# Design review: a nanobody against acylphosphatase

The target is acylphosphatase, a small enzyme that hydrolyzes acyl phosphates. The site is an exposed β-strand edge and the helix beside it.

Target sequence: MKRVSMIVSGQVQGVGFRYYVQDIAEDMRITGWVRNLPDGTVEIDAEGKTDVLETFIRTISNTRQGAIQVRNVHVQEKEVCGYSIFTIRRD

Starting nanobody: QVQLVESGGGMVQPGGSLRLSCAASGFPFRDADMSWVRRAPGKGPEWVSTISGSDGRTSYAESVEGRFTISRDNAKNTLYLQMNSLKPEDTALYYCAKAEILGIVIVTSYWGQGTQVTVSS

This is the structural model for those sequences.
């Protein structure tokens, strides 16, 4: 099990990105949350099996959905904390 | 496992220069793409520069191109950032990162505490 914090930049707010992230996370059994940040980036906190989580990071980074355009993803490893579902947070 | 330790930061006047270093261990440094990432006060991470492990190609954010030079010494497992013509807007905590290049997208992973660069008159 591994947990990461991701800061995603690009054209990622107002284009359905958070819902796309939630769909992918649920399909892959990744838990955690996603939210918009005031600076126009998106923050993802994600937990799962190490190899699945690495695939999740690549999938999110290489998205081809609609108007979504990812440019940079900054990843920081964190201690596992035991999320049970994947949610979208408003704050 | 992966360890990245940044150093070489400090306070300088606008127009000044600094050279940052990053000591790397716990992975095959020679093969890794490496980046610098910075966080300005109250802001999120911003990609600065990447150097490829395979062919040594470099790339830079528009805001630093022509002023910063990324380099590496594979024998010493060390990444460098030469920063010239520093501006107040370069004030930030600078992190060394492993990079994965996915076409036009750069994924950076960082573990260190960073090294502070402060540019003020």
């Amino acid at each position: 099990m591994k947990r990461v914090s991701m800061i995603v930049s690009g054209q990622v707010q107002g284009v359905g990105f958070r819902y796309y992230v939630q769909d992918i996370a649920e399909d892959m059994r990744i838990t955690g949350w996603v939210r918009n940040l005031p600076d126009g980036t998106v923050e993802i906190d994600a937990e799962g099996k190490t190899d699945v989580l690495e695939t999740f990071i690549r999938t999110i980074s290489n998205t081809r959905q609609g108007a979504i355009q990812v440019r940079n993803v900054h990843v920081q490893e964190k201690e596992v904390c035991g999320y049970s579902i994947f949610t979208i947070r408003r704050d | 496992q992966v360890q990245l330790v940044e150093s070489g930061g400090g306070m300088v006047q606008p127009g000044g220069s600094l050279r940052l270093s990053c000591a790397a261990s716990g992975f095959p440094f020679r093969d890794a793409d490496m980046s610098w990432v910075r966080r300005a006060p109250g802001k999120g991470p911003e990609w600065v520069s990447t150097i490829s492990g395979s062919d040594g190609r470099t790339s830079y954010a528009e805001s630093v191109e022509g002023r910063f030079t990324i380099s590496r010494d594979n024998a010493k497992n060390t990444l460098y950032l030469q920063m010239n013509s520093l501006k107040p807007e370069d004030t930030a905590l600078y992190y060394c990162a492993k990079a994965e290049i996915l076409g036009i997208v750069i994924v950076t992973s960082y573990w260190g505490q960073g090294t502070q660069v402060t540019v003020s008159s």

Every structure and binding effect here comes from computation, and none is measured. Numbering is sequential along each chain and follows no antibody scheme. Each variant is compared with the template, the best design up to that point.

At the start, binder Ile106, Thr108 and Tyr110 in CDR3 pair their backbones with target Arg71, Val73 and Val75. Binder Glu100 forms a salt bridge with Arg58 on the target helix. In the framework, Val37 and Pro45 meet target His74, Pro45 also meets Ile7, and Trp47 rests on Asn72.

## The CDR3 strand and the helix salt bridge

The variant combining V105M, I106L and S109G gives a large predicted loss. In the template, Val105 touches target Val70, Ile106 pairs with the strand, and Ser109 grazes target Val75. The variant cannot be placed reliably, and no mutation can be singled out.

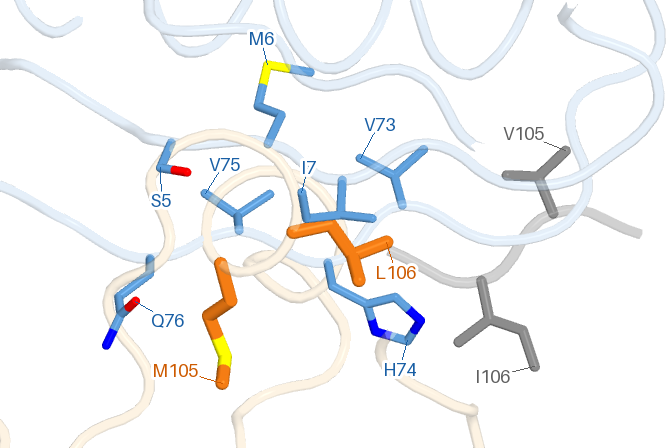
I106L and V105M laid onto the template's pose near target Ile7 and His74, with old side chains gray, new ones orange and target residues blue. Only one of the repeated predictions is pictured each time, with dashes for its possible hydrogen bonds; a bond that most other predictions lack is treated as absent in the text.

E100W is predicted to be harmful. The tryptophan reaches target Ile57 but gives up glutamate's packing and salt bridge with Arg58. The new hydrophobic contact apparently does not repay the lost charge pairing.

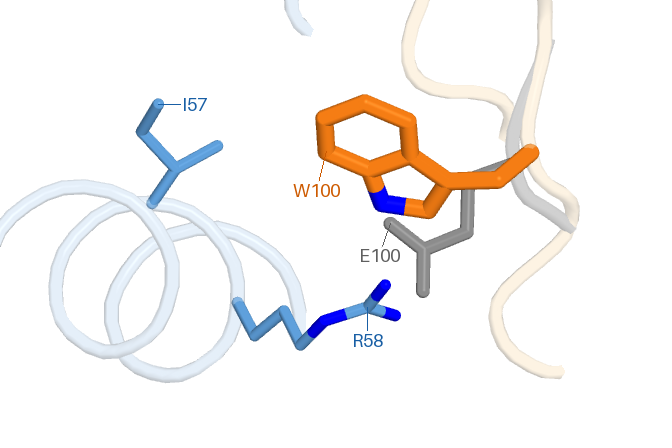
E100W beside target Ile57 and Arg58.

With I106S, predicted affinity decreases sharply. Ile106 makes backbone hydrogen bonds with target Arg71 and Val73, whereas the variant has no dependable pose. Serine could form the same bonds, so the cause may be its weaker preference for a strand conformation.

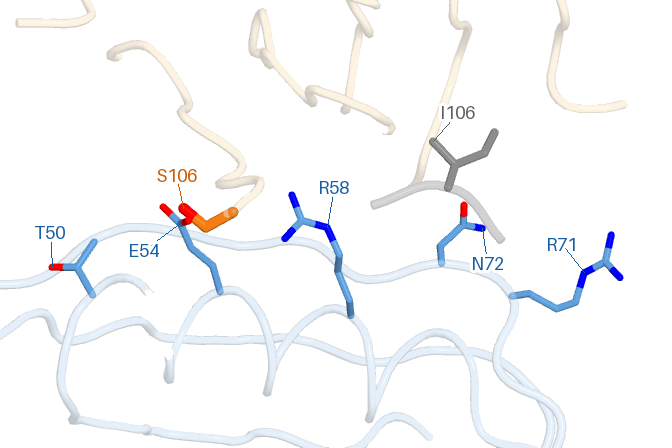
I106S laid onto the template's pose, with target Arg58, Arg71 and Asn72.

## The turn beside target Val70

Together, I104D and V105S bring a predicted gain, and this variant becomes the template. Position 104 only brushes the target before and after. Ser105 keeps valine's contact with target Val70, adds Arg71, and hydrogen-bonds to the backbone of Ser61. A small hydroxyl seems suited to this junction of helix and strand, though this variant does not separate the two mutations.

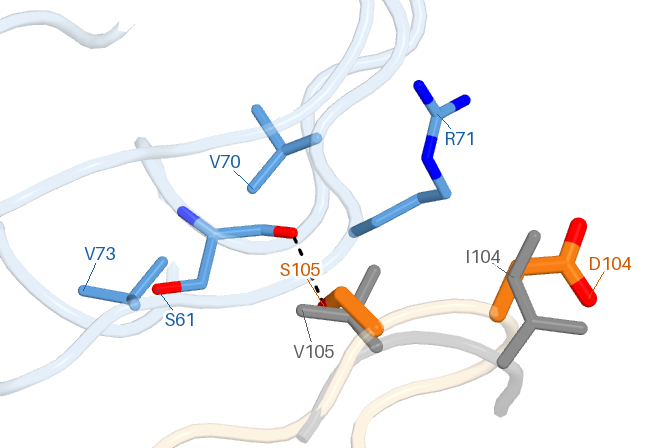
V105S and I104D with target Ser61, Val70 and Arg71.

## Both faces of the paired strand

T108Y is computed to be strongly unfavorable. Thr108 pairs with the backbone of target Val73 and Val75 and hydrogen-bonds to His74. With tyrosine, no convincing complex emerges, suggesting that this template accommodates the ring poorly.

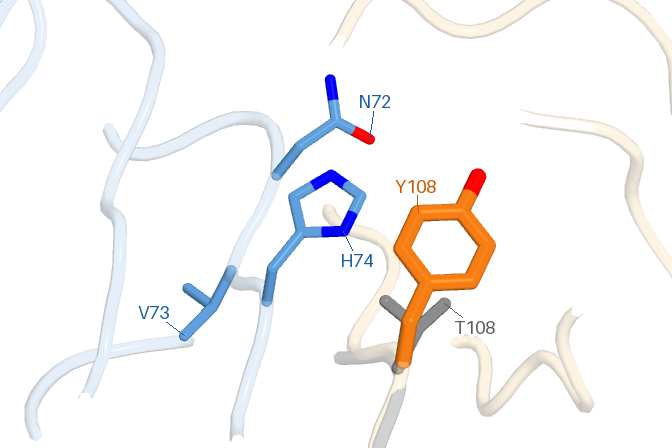
T108Y beside target Asn72, Val73 and His74.

The I106N variant is predicted to bind much worse. Its backbone bonds to target Arg71 and Val73 persist, but the amide gains no partner, and binder Glu100 stops packing against target Arg58. These modest changes do not fully explain the size of the loss.

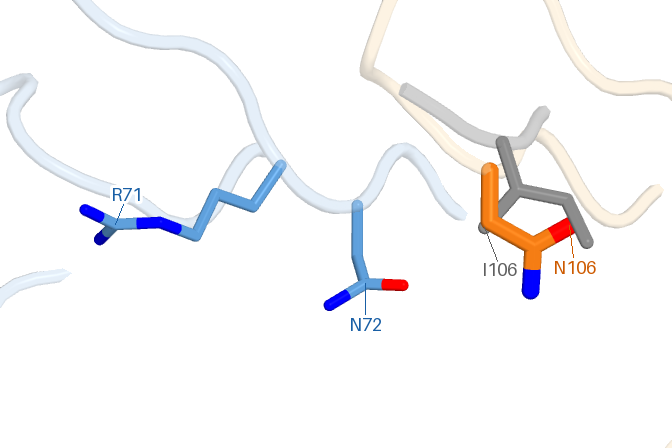
I106N with target Arg71 and Asn72.

Predicted affinity increases with I101V, T108Y and S109Y, and all three enter the template. Tyr108 keeps the backbone pairing and lies against target Asn72 and His74. Tyr109 packs against target Ile57 and Val75, where serine hardly reaches Val75, while position 101 has no steady contact either way.

Elsewhere, binder Tyr110 gains packing with target His74 and binder Trp111 with Glu77, while Glu100 loses its packing on Arg58. Since T108Y alone is a predicted loss, its effect depends on its companions. One plausible reading is that Tyr109 anchors the strand on the hydrophobic patch beside the helix, letting Tyr108 settle on the opposite face.

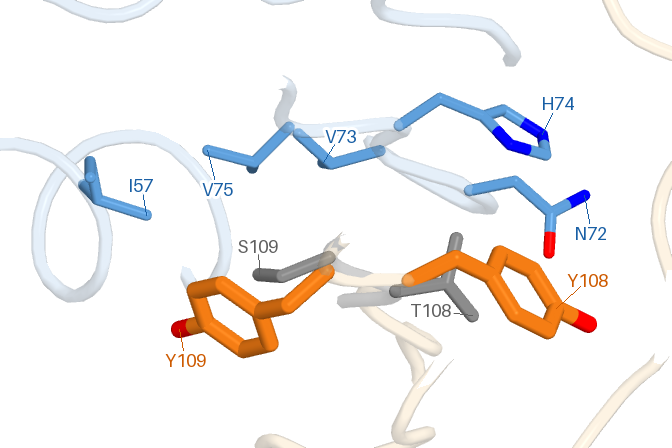
T108Y and S109Y with target Ile57, Asn72, His74 and Val75.

Combining S105D, V107M and Y109W is predicted to be very harmful. The replaced residues contact target Ser61, Val70, Arg71, Val73, Ile57 and Val75, and the variant's placement is uncertain. All three side chains grow, so crowding between helix and strand is possible.

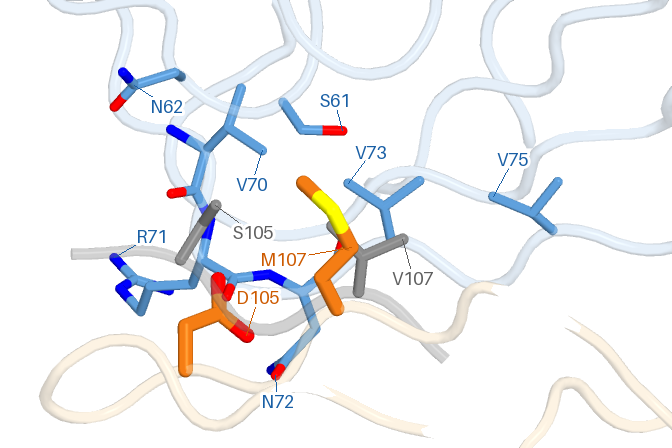
S105D and V107M laid onto the template's pose near target Ser61, Val70 and Val73.

On the current template, I106N is computed to be favorable and is carried forward. Asn106 retains the backbone bonds to target Arg71 and Val73 and now also hydrogen-bonds to Asn72. The same mutation thus has opposite predicted effects in two backgrounds, perhaps because the nearby tyrosines help align the amide with a partner.

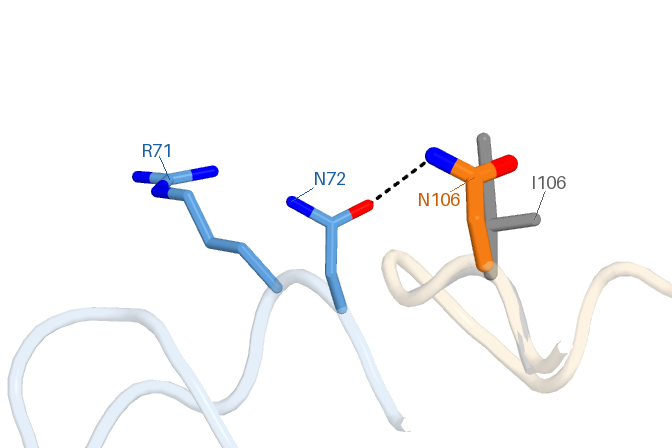
I106N beside target Arg71 and Asn72.

A predicted loss follows from V101D, S105V and N106L. Position 101 still makes no steady contact. Val105 lacks the hydrogen bond to target Ser61, Leu106 lacks the one to Asn72, and binder Leu102 comes away from target Arg58 and Ser61. The missing polar contacts and looser hold on the helix could both contribute.

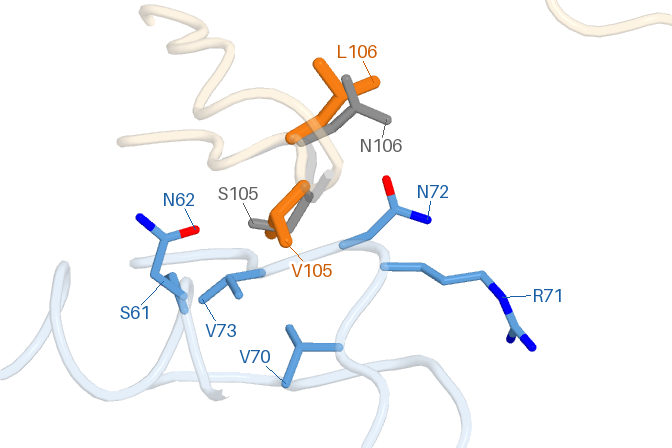
S105V and N106L with target Ser61, Val70, Arg71 and Asn72.

## Around target Asn72 and His74

Y108V causes a steep decrease in predicted affinity. Tyr108 pairs with the target strand and covers His74, while the valine variant finds no reliable pose. Valine favors strands, so the missing ring is a likelier cause than backbone preference.

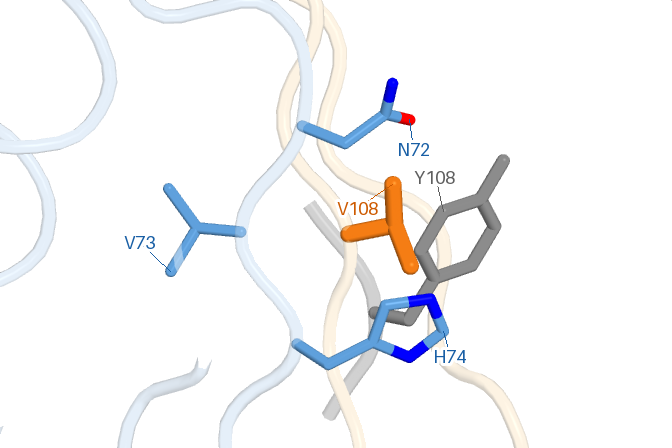
Y108V beside target Asn72, Val73 and His74.

N106L is predicted to be harmless but brings no gain, so the template keeps Asn106. Leucine preserves the backbone pairing and drops the hydrogen bond to target Asn72, which binder Tyr108 now touches. Target His74 gains packing and a hydrogen bond from binder Tyr95 but loses its contact with Val37 and its bond with Tyr110. Binder Tyr109 also leaves target Ile57. These exchanges appear to cancel, so the Asn72 bond looks dispensable.

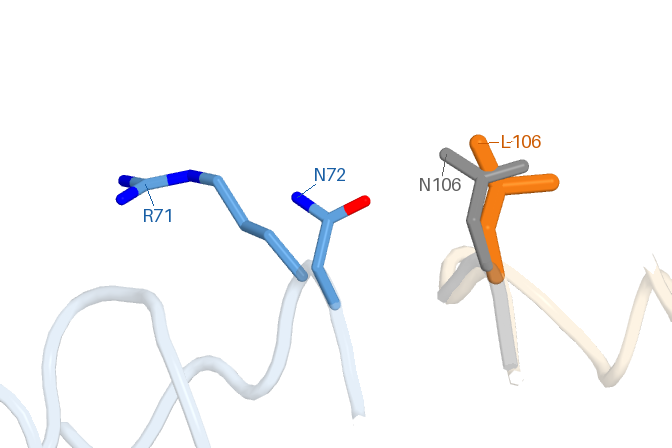
N106L with target Arg71 and Asn72.

Y108P produces a large predicted loss. Tyr108's backbone bonds with target Val73 and Val75 lie in the middle of the pairing, and the variant has no trustworthy pose. Proline lacks a backbone NH and probably breaks that pairing, besides removing the aromatic contact with His74.

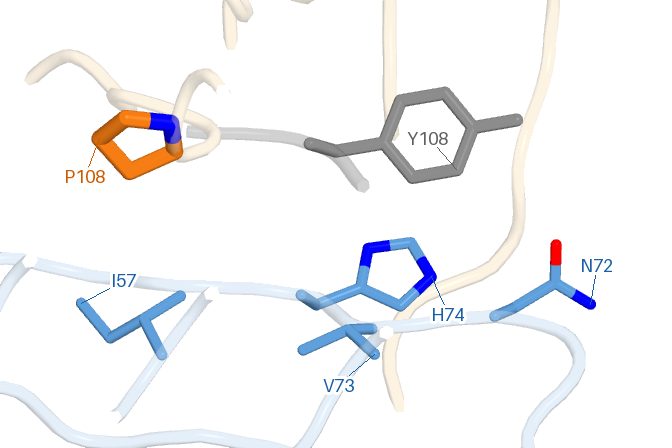
Y108P laid onto the template's pose near target Asn72, Val73 and His74.

## Between the target helix and strand

The variant carrying L102D, Y108H and Y109G is predicted to bind far worse. In the template, Leu102 rests on target Arg58 and Ser61, Tyr108 on His74, and Tyr109 on Ile57 and Val75. No clear binding mode remains, plausibly because so much nonpolar surface disappears at once.

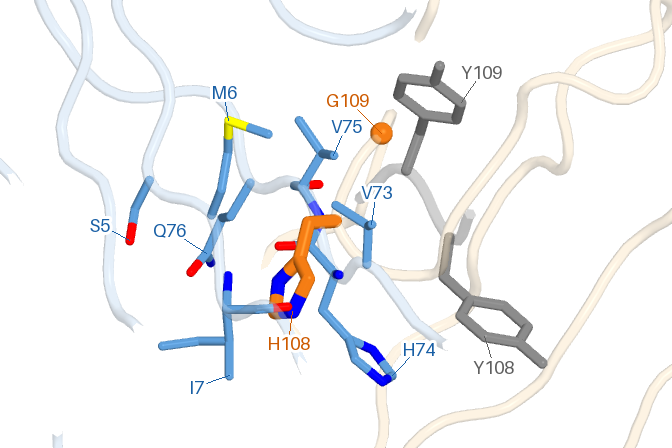
Y108H and Y109G laid onto the template's pose, with target Ile7, His74 and Val75.

Y108I with Y109S is computed to be highly unfavorable. The rings that meet target His74, Ile57 and Val75 are gone, and the complex cannot be modelled with confidence. This fits a role for the tyrosine pair without showing each one's share.

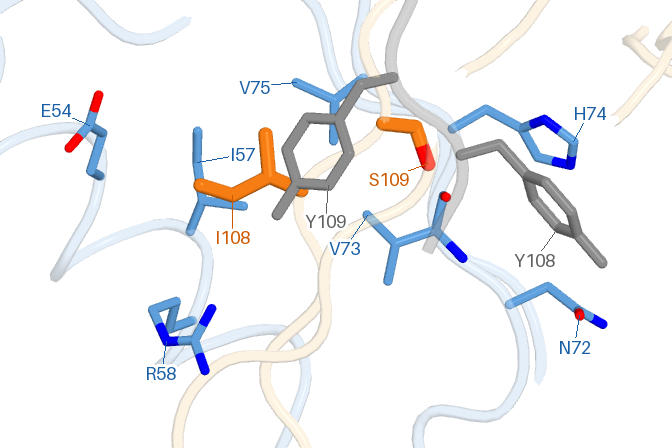
Y108I and Y109S laid onto the template's pose near target Ile57, His74 and Val75.

Predicted affinity decreases greatly with S105V alone. Valine still touches target Val70 and Arg71 but loses the hydrogen bond to Ser61, and binder Leu102 loses its Ser61 contact too. This isolates the value of Ser105 and points to its hydroxyl. The contacts do not explain why the earlier triple variant containing S105V suffers less.

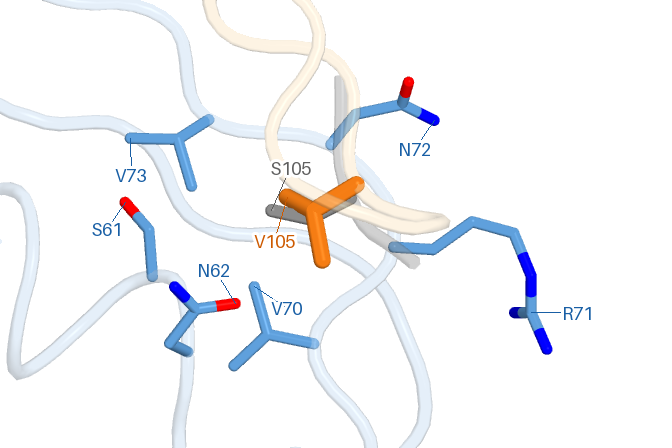
S105V with target Ser61, Val70 and Arg71.

E100D, V107I and Y109V together are predicted to be harmful. Asp100 keeps the salt bridge to target Arg58, and Ile107 adds Ser61 to its Val73 contact. Val109 holds target Val75 but no longer reaches Ile57. Binder Leu102 also loses target Ser61, and Tyr110 loses its hydrogen bond to His74. Shorter reach at 109 or extra bulk at 107 may be responsible.

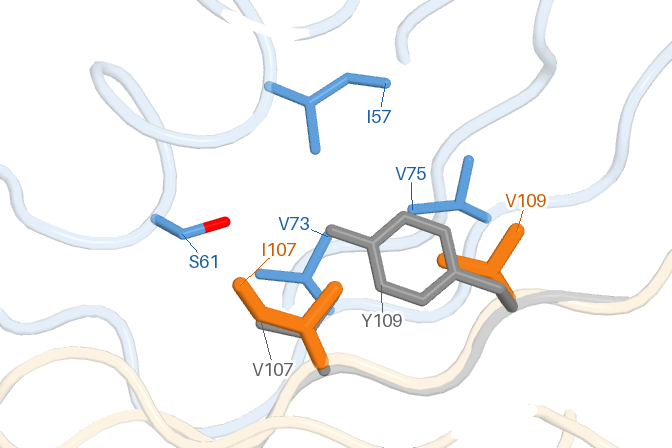
V107I and Y109V with target Ile57, Ser61, Val73 and Val75.

## The whole interface

The best design carries I101V, I104D, V105S, I106N, T108Y and S109Y. It is predicted to bind far better than the starting nanobody, and its interface is modelled with confidence.

Final sequence: QVQLVESGGGMVQPGGSLRLSCAASGFPFRDADMSWVRRAPGKGPEWVSTISGSDGRTSYAESVEGRFTISRDNAKNTLYLQMNSLKPEDTALYYCAKAEVLGDSNVYYYWGQGTQVTVSS

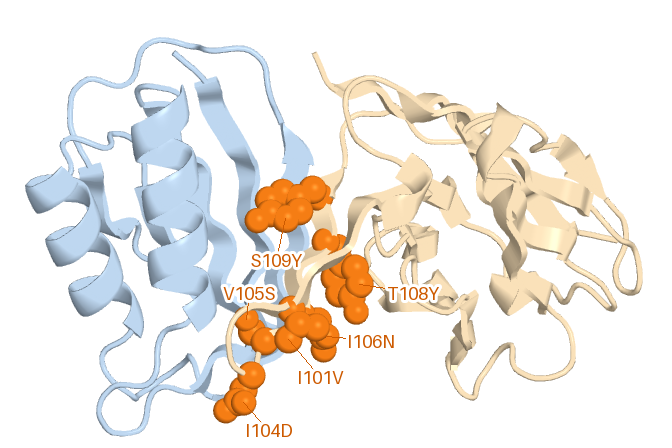
The final complex, with the target pale blue, the binder pale orange and side chains that differ from the start as orange spheres.

The predictions favor a CDR3 that extends the target's sheet, with binder positions 106, 108 and 110 pairing along target Arg71, Val73, Val75 and Glu77. Toward the helix, they favor serine at 105 for the backbone of target Ser61, valine at 107 on Val73, and tyrosine at 109 spanning Ile57 and Val75, although 107 and 109 are never varied alone. On the other face, binder Tyr108 and Tyr110 join framework Val37 and Pro45 around target His74. Tyr108 is favored only in designs that also carry Val101 and Tyr109, and in that setting either asparagine or leucine serves at 106.

At the rim, the predictions favor an acidic residue at 100 for target Arg58. The final model also places binder Leu102 against the helix, Asp104 in a salt bridge with target Arg64, and Trp111 on target Glu77.

The predictions argue against tryptophan at 100, a return to valine at 105, valine or proline at 108, and, at least in the starting background, serine at 106. They also disfavor removing the tyrosines at 108 and 109 together, or enlarging 105, 107 and 109 at once. Mutations along this strand are best judged with their neighbors, because a change of template can reverse a predicted effect.